Researcher: The target is a phage tail protein from Agarivorans sp. B2Z047.

Target sequence: MSKILGSAVIRHDGSQFHSKLGATLDPGGFVGQAHTGPGRVWGISRRWEPGKLTFAIAAHQDVSLLALRNMTDATITFKGDNGMSFLLTECSAGDAISLNEESGEINCDFVFVECEEI

Starting minibinder: PSERMVLPAPSLSRRDAERIARDFARRFRARRATVDIESENLIFIDLFDGDRPLVEIILVRRGNYWVISVYIKPDFQ

Backbone model:
């Protein structure tokens, strides 16, 4: 399944955050992984990759970079531009959360194991 | 989820969701519950003790039944 553009609502411990447009969902799943050595490919295996959600939120006084980086057990609804909607549960922040001072955005990566179409 | 169950029902009104939230609040001894009806197919129930989150219950409609998933939050501080 290819990446999907859309928007997300992140729910965590009674708080909600809304992504800007252009959030990207990679639902994860099995991917091929080449194993190589000198002069040839030795084989191909499949591995399970967790899903990934990339999004931006507006930087506000009520949103802590540290809190976002430490976030676990988030619940996310994703509405794709293709008309599909997804429920992502037990989501955790990835390691690439940063503030873009020029745009006033916090760029976020979250990971999840389970993605359910709703 | 810590628990998953099925509820046969074609639809759930806000009144139904609030009743379910009260039943879960009693079970988990939560002092406060919130109900967020996100769509006709998706309901979030969150249970709290004051500002402390305890449990999230997610109801997803599948035709004439709902799958109810219970997520118990880790406690700290």
């Amino acid at each position: 399944m290819s990446k999907i553009l859309g928007s997300a609502v992140i729910r965590h411990d009674g708080s909600q955050f809304h992504s800007k447009l252009g959030a990207t969902l990679d639902p994860g799943g099995f991917v091929g992984q080449a194993h190589t050595g000198p002069g040839r490919v030795w084989g191909i295996s499949r591995r399970w990759e967790p899903g990934k959600l990339t999004f931006a939120i507006a930087a506000h006084q009520d949103v802590s970079l540290l809190a976002l980086r430490n976030m676990t057990d988030a619940t996310i609804t994703f509405k794709g531009d293709n008309g599909m909607s997804f429920l992502l549960t037990e989501c955790s922040a990835g390691d690439a959360i940063s503030l873009n001072e020029e745009s006033g955005e916090i760029n976020c990566d979250f990971v999840f194991v389970e993605c359910e179409e709703i | 989820p810590s628990e998953r169950m099925v509820l046969p029902a074609p639809s759930l009104s806000r009144r139904d969701a609030e009743r379910i939230a009260r039943d879960f609040a009693r079970r988990f001894r939560a002092r406060r519950a919130t109900v967020d009806i996100e769509s006709e197919n998706l309901i979030f129930i969150d249970l709290f003790d004051g500002d402390r989150p305890l449990v999230e219950i997610i109801l997803v409609r599948r035709g004439n039944y709902w799958v109810i998933s219970v997520y118990i939050k880790p406690d700290f501080q």

Modeller: All structures and binding outcomes here come from computation rather than experiment.

Researcher: The binder's strand residue Glu56 hydrogen-bonds to target Thr75. Which way does Glu56Gln move binding?

Modeller: Upward, in the prediction, so this design becomes the current lead. Gln56 keeps the hydrogen bond. A neutral amide may suit this spot because it sheds water more easily than a charged carboxylate.

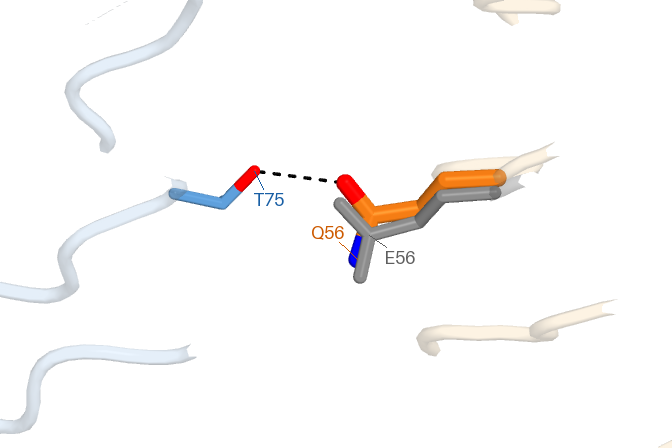
Glu56Gln beside target Thr75, with the old side chain gray, the new one orange and the target blue. In every panel, a dashed line is a polar contact in that particular model; a bond that most other predictions lack is treated as absent in the text.

Researcher: Binder Phe44, on a strand, rests against target Arg11, Thr75 and Leu87. True or false: Phe44Tyr costs binding.

Modeller: True, and the predicted loss is large. Tyrosine keeps those contacts and adds a hydrogen bond to target Thr77, which may not repay the cost of accommodating a hydroxyl there.

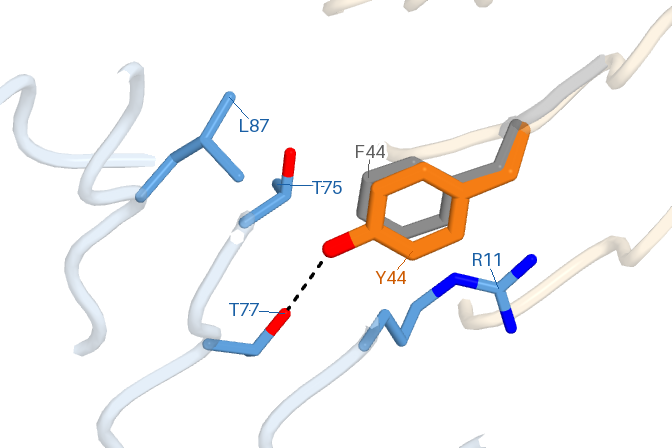
Phe44Tyr with target Arg11, Thr75, Thr77 and Leu87.

Researcher: The binder's loop residue Phe76 has no lasting contact with the target. After Phe76Ser, how well does it bind?

Modeller: Probably about as well as before, so the current lead stands. Serine makes no lasting contact either, suggesting the ring contributes little.

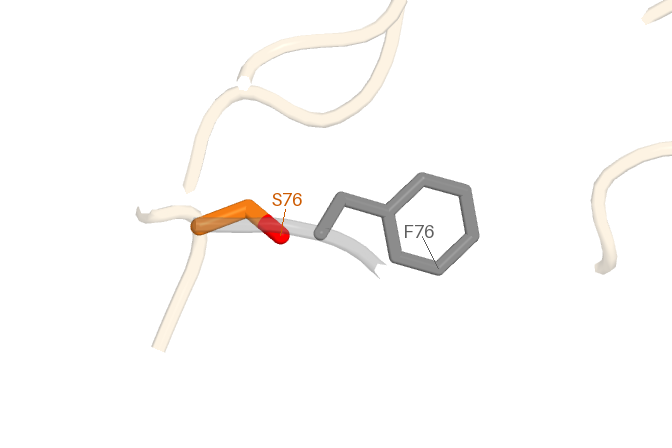
Phe76Ser, with the old binder laid onto the new pose and no target residue near enough to draw.

Researcher: Binder Val60, on a strand, grazes target Leu87, Glu116 and Ile118. Does Val60Ile raise, lower or preserve binding?

Modeller: It preserves predicted binding and is not adopted. Isoleucine settles against target Leu87 and Ile118, so the extra carbon seems to fit without adding much.

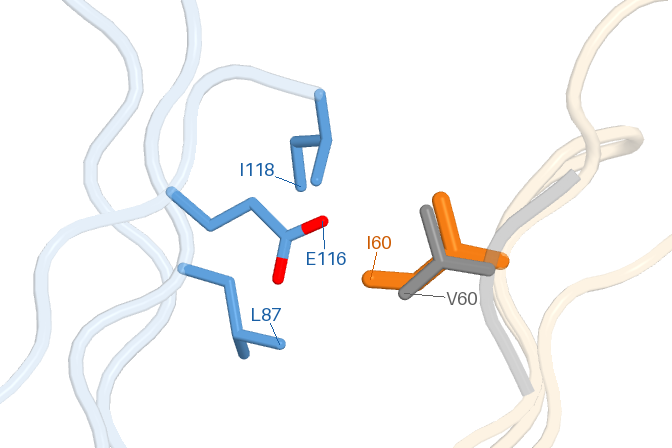
Val60Ile with target Leu87, Glu116 and Ile118.

Researcher: In the binder, Phe48 lies against target Asp13 and Gly14, Ile58 meets target Leu87, and Val60 sits lightly beside it. Should I expect a boost from Phe48Leu, Ile58Ala and Val60Ala together?

Modeller: No, expect a steep decline. The complex has no reliable predicted arrangement. Shrinking three nonpolar side chains may remove too much packing, though I cannot apportion the blame.

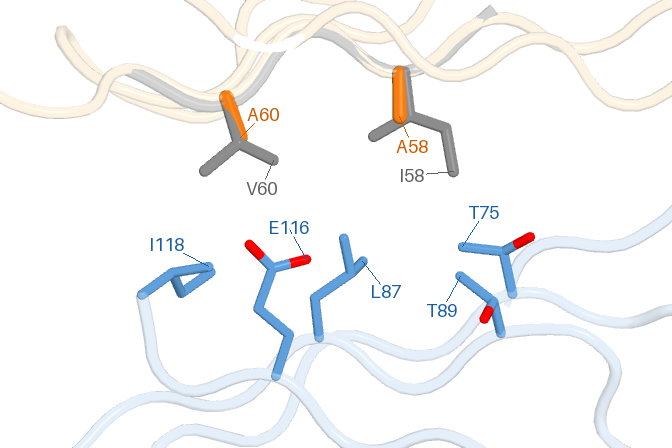
Ile58Ala and Val60Ala laid onto the earlier design's pose, near target Leu87, Glu116 and Ile118.

Researcher: The binder's strand residue Tyr71 leans on target Thr89 and Glu90. How would a version differing only by Tyr71His compare with the current lead?

Modeller: Its predicted affinity is comparable, and tyrosine stays. Histidine retains only the Thr89 contact, so packing against Glu90 looks dispensable.

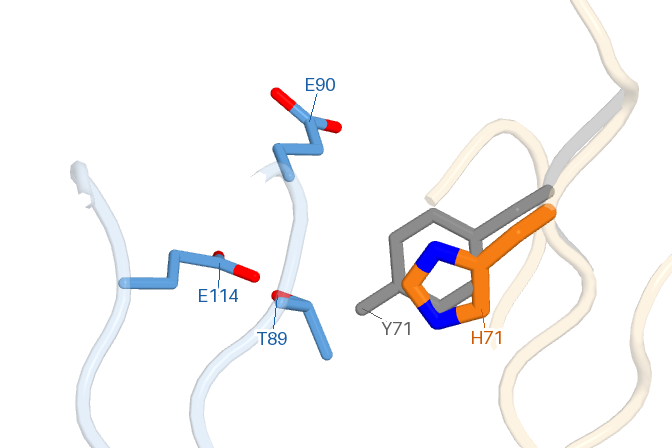
Tyr71His with target Thr89, Glu90 and Glu114.

Researcher: Binder Phe48 covers target Asp13 and Gly14, while the binder's loop residue Pro74 brushes target Asp73. Which direction does binding take with Phe48Lys and Pro74Val?

Modeller: Predicted binding deteriorates. Lysine only skims Asp13 and Gly14, forming no salt bridge, and valine finds no stable partner. Losing the flat ring may matter, but neither substitution is isolated.

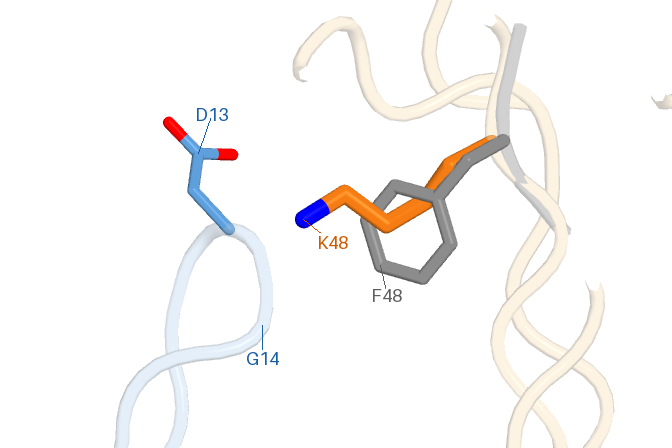
Phe48Lys with target Asp13 and Gly14.

Researcher: Take Phe44Gln, Phe48Met and Gln56Asn. These alter the binder's ring by target Arg11 and Leu87, its ring by target Asp13, and its hydrogen bond to target Thr75. True or false: binding suffers.

Modeller: True, severely, in the prediction, and the binder cannot be placed with confidence. Removing two rings while shortening the amide's reach plausibly undermines several contacts at once.

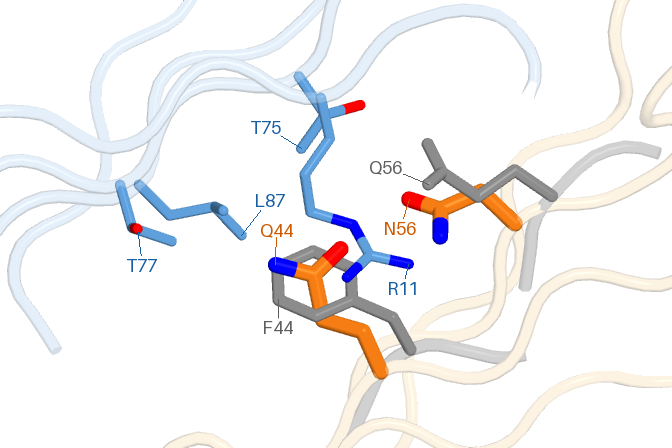
Phe44Gln and Gln56Asn with target Arg11, Thr75, Thr77 and Leu87.

Researcher: Binder Ser69, on a strand, and Asp75 and Phe76, in the loop, all lack persistent target contacts. How well does it bind after Ser69Lys, Asp75Leu and Phe76Ser?

Modeller: Probably better than before, and all three enter the current lead. Lys69 forms salt bridges with target Glu114 and Glu116, while the other two still lack regular partners. Binder Lys73 also hydrogen-bonds to the backbone of target Asp73. Charge pairing is a plausible explanation, particularly as Phe76Ser alone changes little, but Asp75Leu could contribute too.

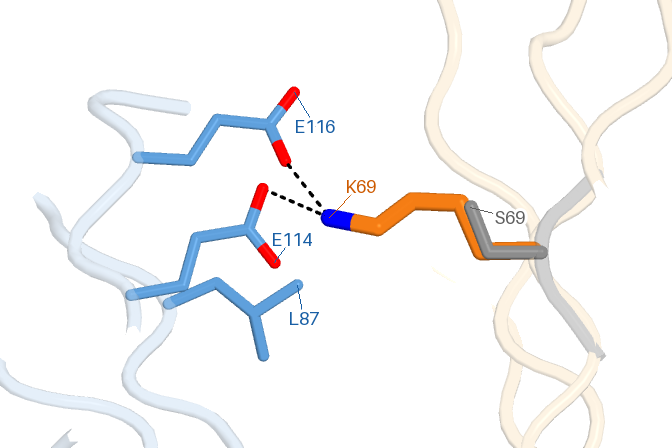
Ser69Lys with target Leu87, Glu114 and Glu116.

Researcher: Consider Pro1Val, Leu42Ser and Phe48Ser. The binder's terminal Pro1 grazes target Glu90 and Glu114, its strand residue Leu42 meets target Ile118, and its Phe48 covers target Asp13 and Gly14. What happens to binding?

Modeller: The combination lowers predicted binding sharply. Val1 just reaches Glu90, Ser42 hardly meets Ile118, and Ser48 loses contact. Binder Phe44 also comes away from target Thr77. The small polar serines probably cannot replace the lost packing, though the individual effects are unresolved.

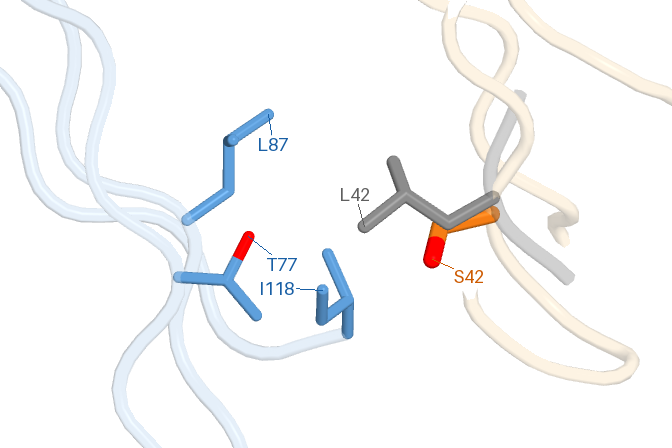
Leu42Ser with target Thr77, Leu87 and Ile118.

Researcher: The binder's strand residue Asp49 has no regular target partner, and its Pro74 brushes target Asp73. Should I expect Asp49Ile with Pro74Arg to boost binding?

Modeller: Yes, a boost is predicted, and both join the current lead. Ile49 has no regular partner either, but Arg74 hydrogen-bonds through its backbone to target Thr72 and Asp73. Binder Arg52 gains a salt bridge to target Asp13, and binder Leu75 meets target His12. Binder Lys73 trades a salt bridge with target Asp73 for a hydrogen bond to target Thr75.

The loop may be seated better, and removing a negative charge may free Arg52. Neither substitution gets sole credit, and the earlier valine at 74 suggests that merely removing proline is insufficient.

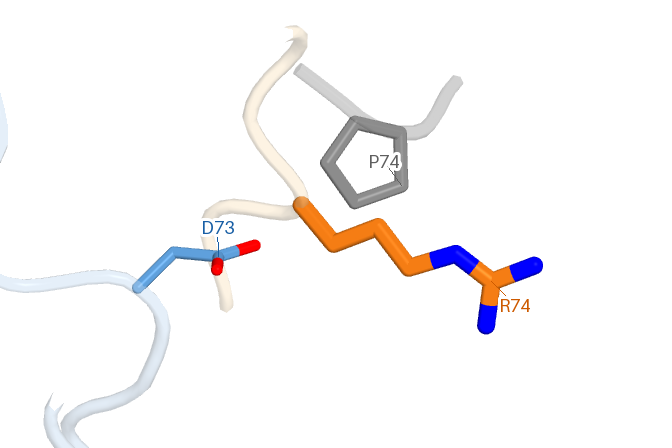
Pro74Arg with target Asp73.

Researcher: Binder Ser76 now hydrogen-bonds to the backbone of target Asn70. Imagine changing only that, with Ser76His. How does affinity compare?

Modeller: Roughly unchanged in the prediction, so serine stays. Histidine rests against target Thr72 instead, apparently exchanging one modest contact for another.

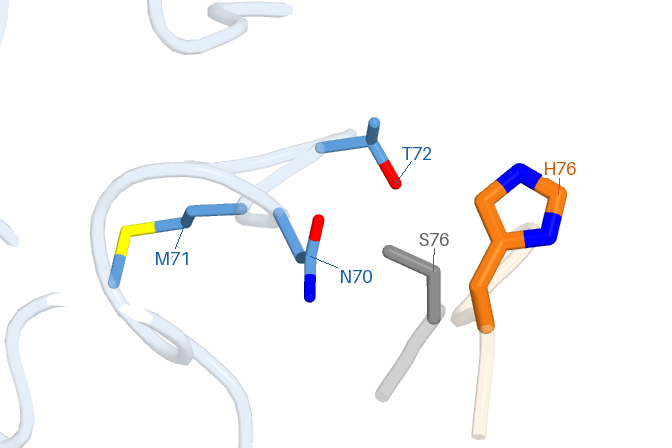
Ser76His with target Asn70, Met71 and Thr72.

Researcher: The binder's strand residue Arg62 packs against target Glu116, pairs with its charge, and hydrogen-bonds to the backbone of target Glu117. Which way does Arg62Lys shift binding?

Modeller: No shift is predicted, and arginine remains. Lysine keeps only the salt bridge, suggesting that positive charge is what counts here.

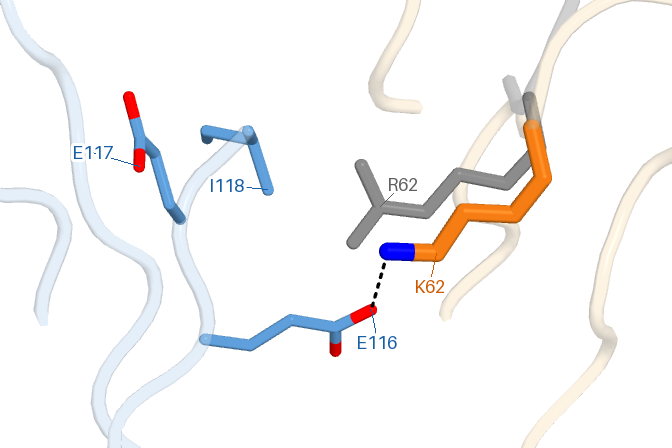
Arg62Lys with target Glu116, Glu117 and Ile118.

Researcher: In the current lead, binder Phe44 contacts target Arg11, Thr75, Thr77 and Leu87. True or false: Phe44Tyr costs binding in this setting.

Modeller: True, predicted binding falls. Tyrosine keeps the other three contacts but hydrogen-bonds to Thr77 instead of packing against it. Binder Glu38 gains a salt bridge to target Arg11, while binder Asp36 loses its hydrogen bond to target Gln16. Again, the site seems to prefer a wholly nonpolar ring.

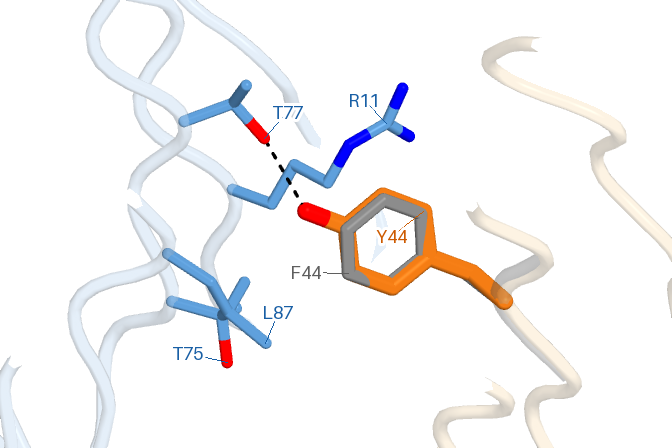
Phe44Tyr with target Arg11, Thr75, Thr77 and Leu87.

Researcher: Starting from those same four phenylalanine contacts, how well does the binder do after Phe44His?

Modeller: It probably binds far less well. Histidine touches and hydrogen-bonds to target Arg11 but loses the other three. Binder Glu38 shifts from target Lys79 to Arg11 and Thr77, and the binder's Asp36 and Arg62 each lose a contact. The smaller, polar ring likely leaves the patch poorly covered.

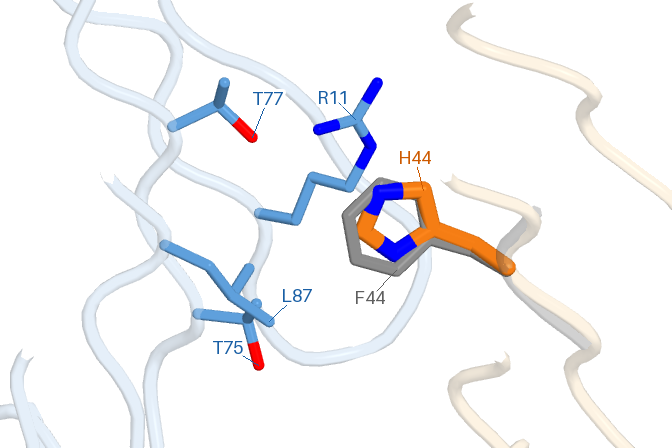
Phe44His with target Arg11, Thr75, Thr77 and Leu87.

Researcher: Consider Arg4Tyr, Phe44Trp and Gln56Ser. The binder's strand residue Arg4 has no lasting target contact, its Phe44 covers that patch, and its Gln56 hydrogen-bonds to target Thr75. Is binding raised, lowered or preserved?

Modeller: Greatly lowered, according to the prediction, with no dependable docking arrangement. Tryptophan may be too bulky and serine too short, but the three effects cannot be separated.

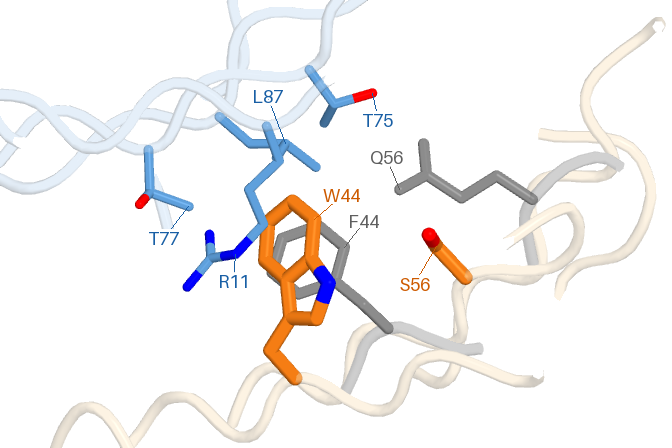
Phe44Trp and Gln56Ser with target Arg11, Thr75, Thr77 and Leu87.

Researcher: Which design comes out best overall?

Modeller: The one carrying Asp49Ile, Glu56Gln, Ser69Lys, Pro74Arg, Asp75Leu and Phe76Ser. It is predicted to bind far better than the start, with a confidently modelled interface.

Final sequence: PSERMVLPAPSLSRRDAERIARDFARRFRARRATVDIESENLIFIDLFIGDRPLVQIILVRRGNYWVIKVYIKRLSQ

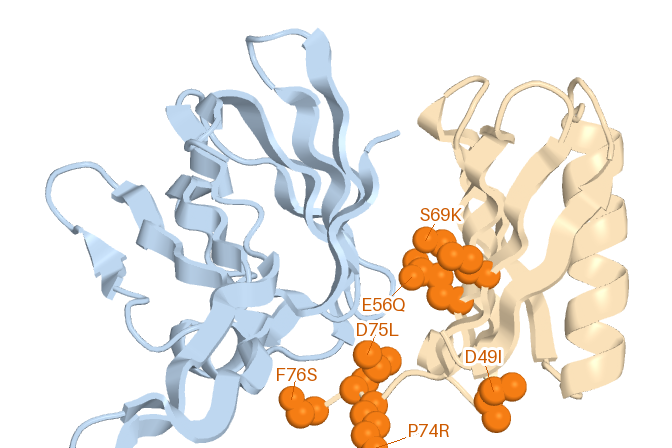
The whole final complex, with the target pale blue, the binder pale orange and side chains differing from the start as orange spheres.

Researcher: What does this target want from a binder?

Modeller: The predictions favor phenylalanine at binder position 44, over target Arg11, Thr75, Thr77 and Leu87, and a neutral glutamine at 56 facing target Thr75. They support keeping the binder's nonpolar Leu42, Phe48 and Ile58, although that evidence comes from combined substitutions, and Phe48 is not among the final design's clear contacts.

Around this packing, the favored design matches charges: binder positions 62 and 69 are positive beside target Glu116, and binder Asp36, Glu38 and Arg52 pair with target Arg11, Lys79 and Asp13, respectively. Its loop hydrogen-bonds to target Thr72 and Asp73. Binder positions 60, 71 and 76 tolerate the alternatives tried singly. Avoid stripping several nonpolar side chains together, and avoid polar rings at 44, even when they offer a new hydrogen bond.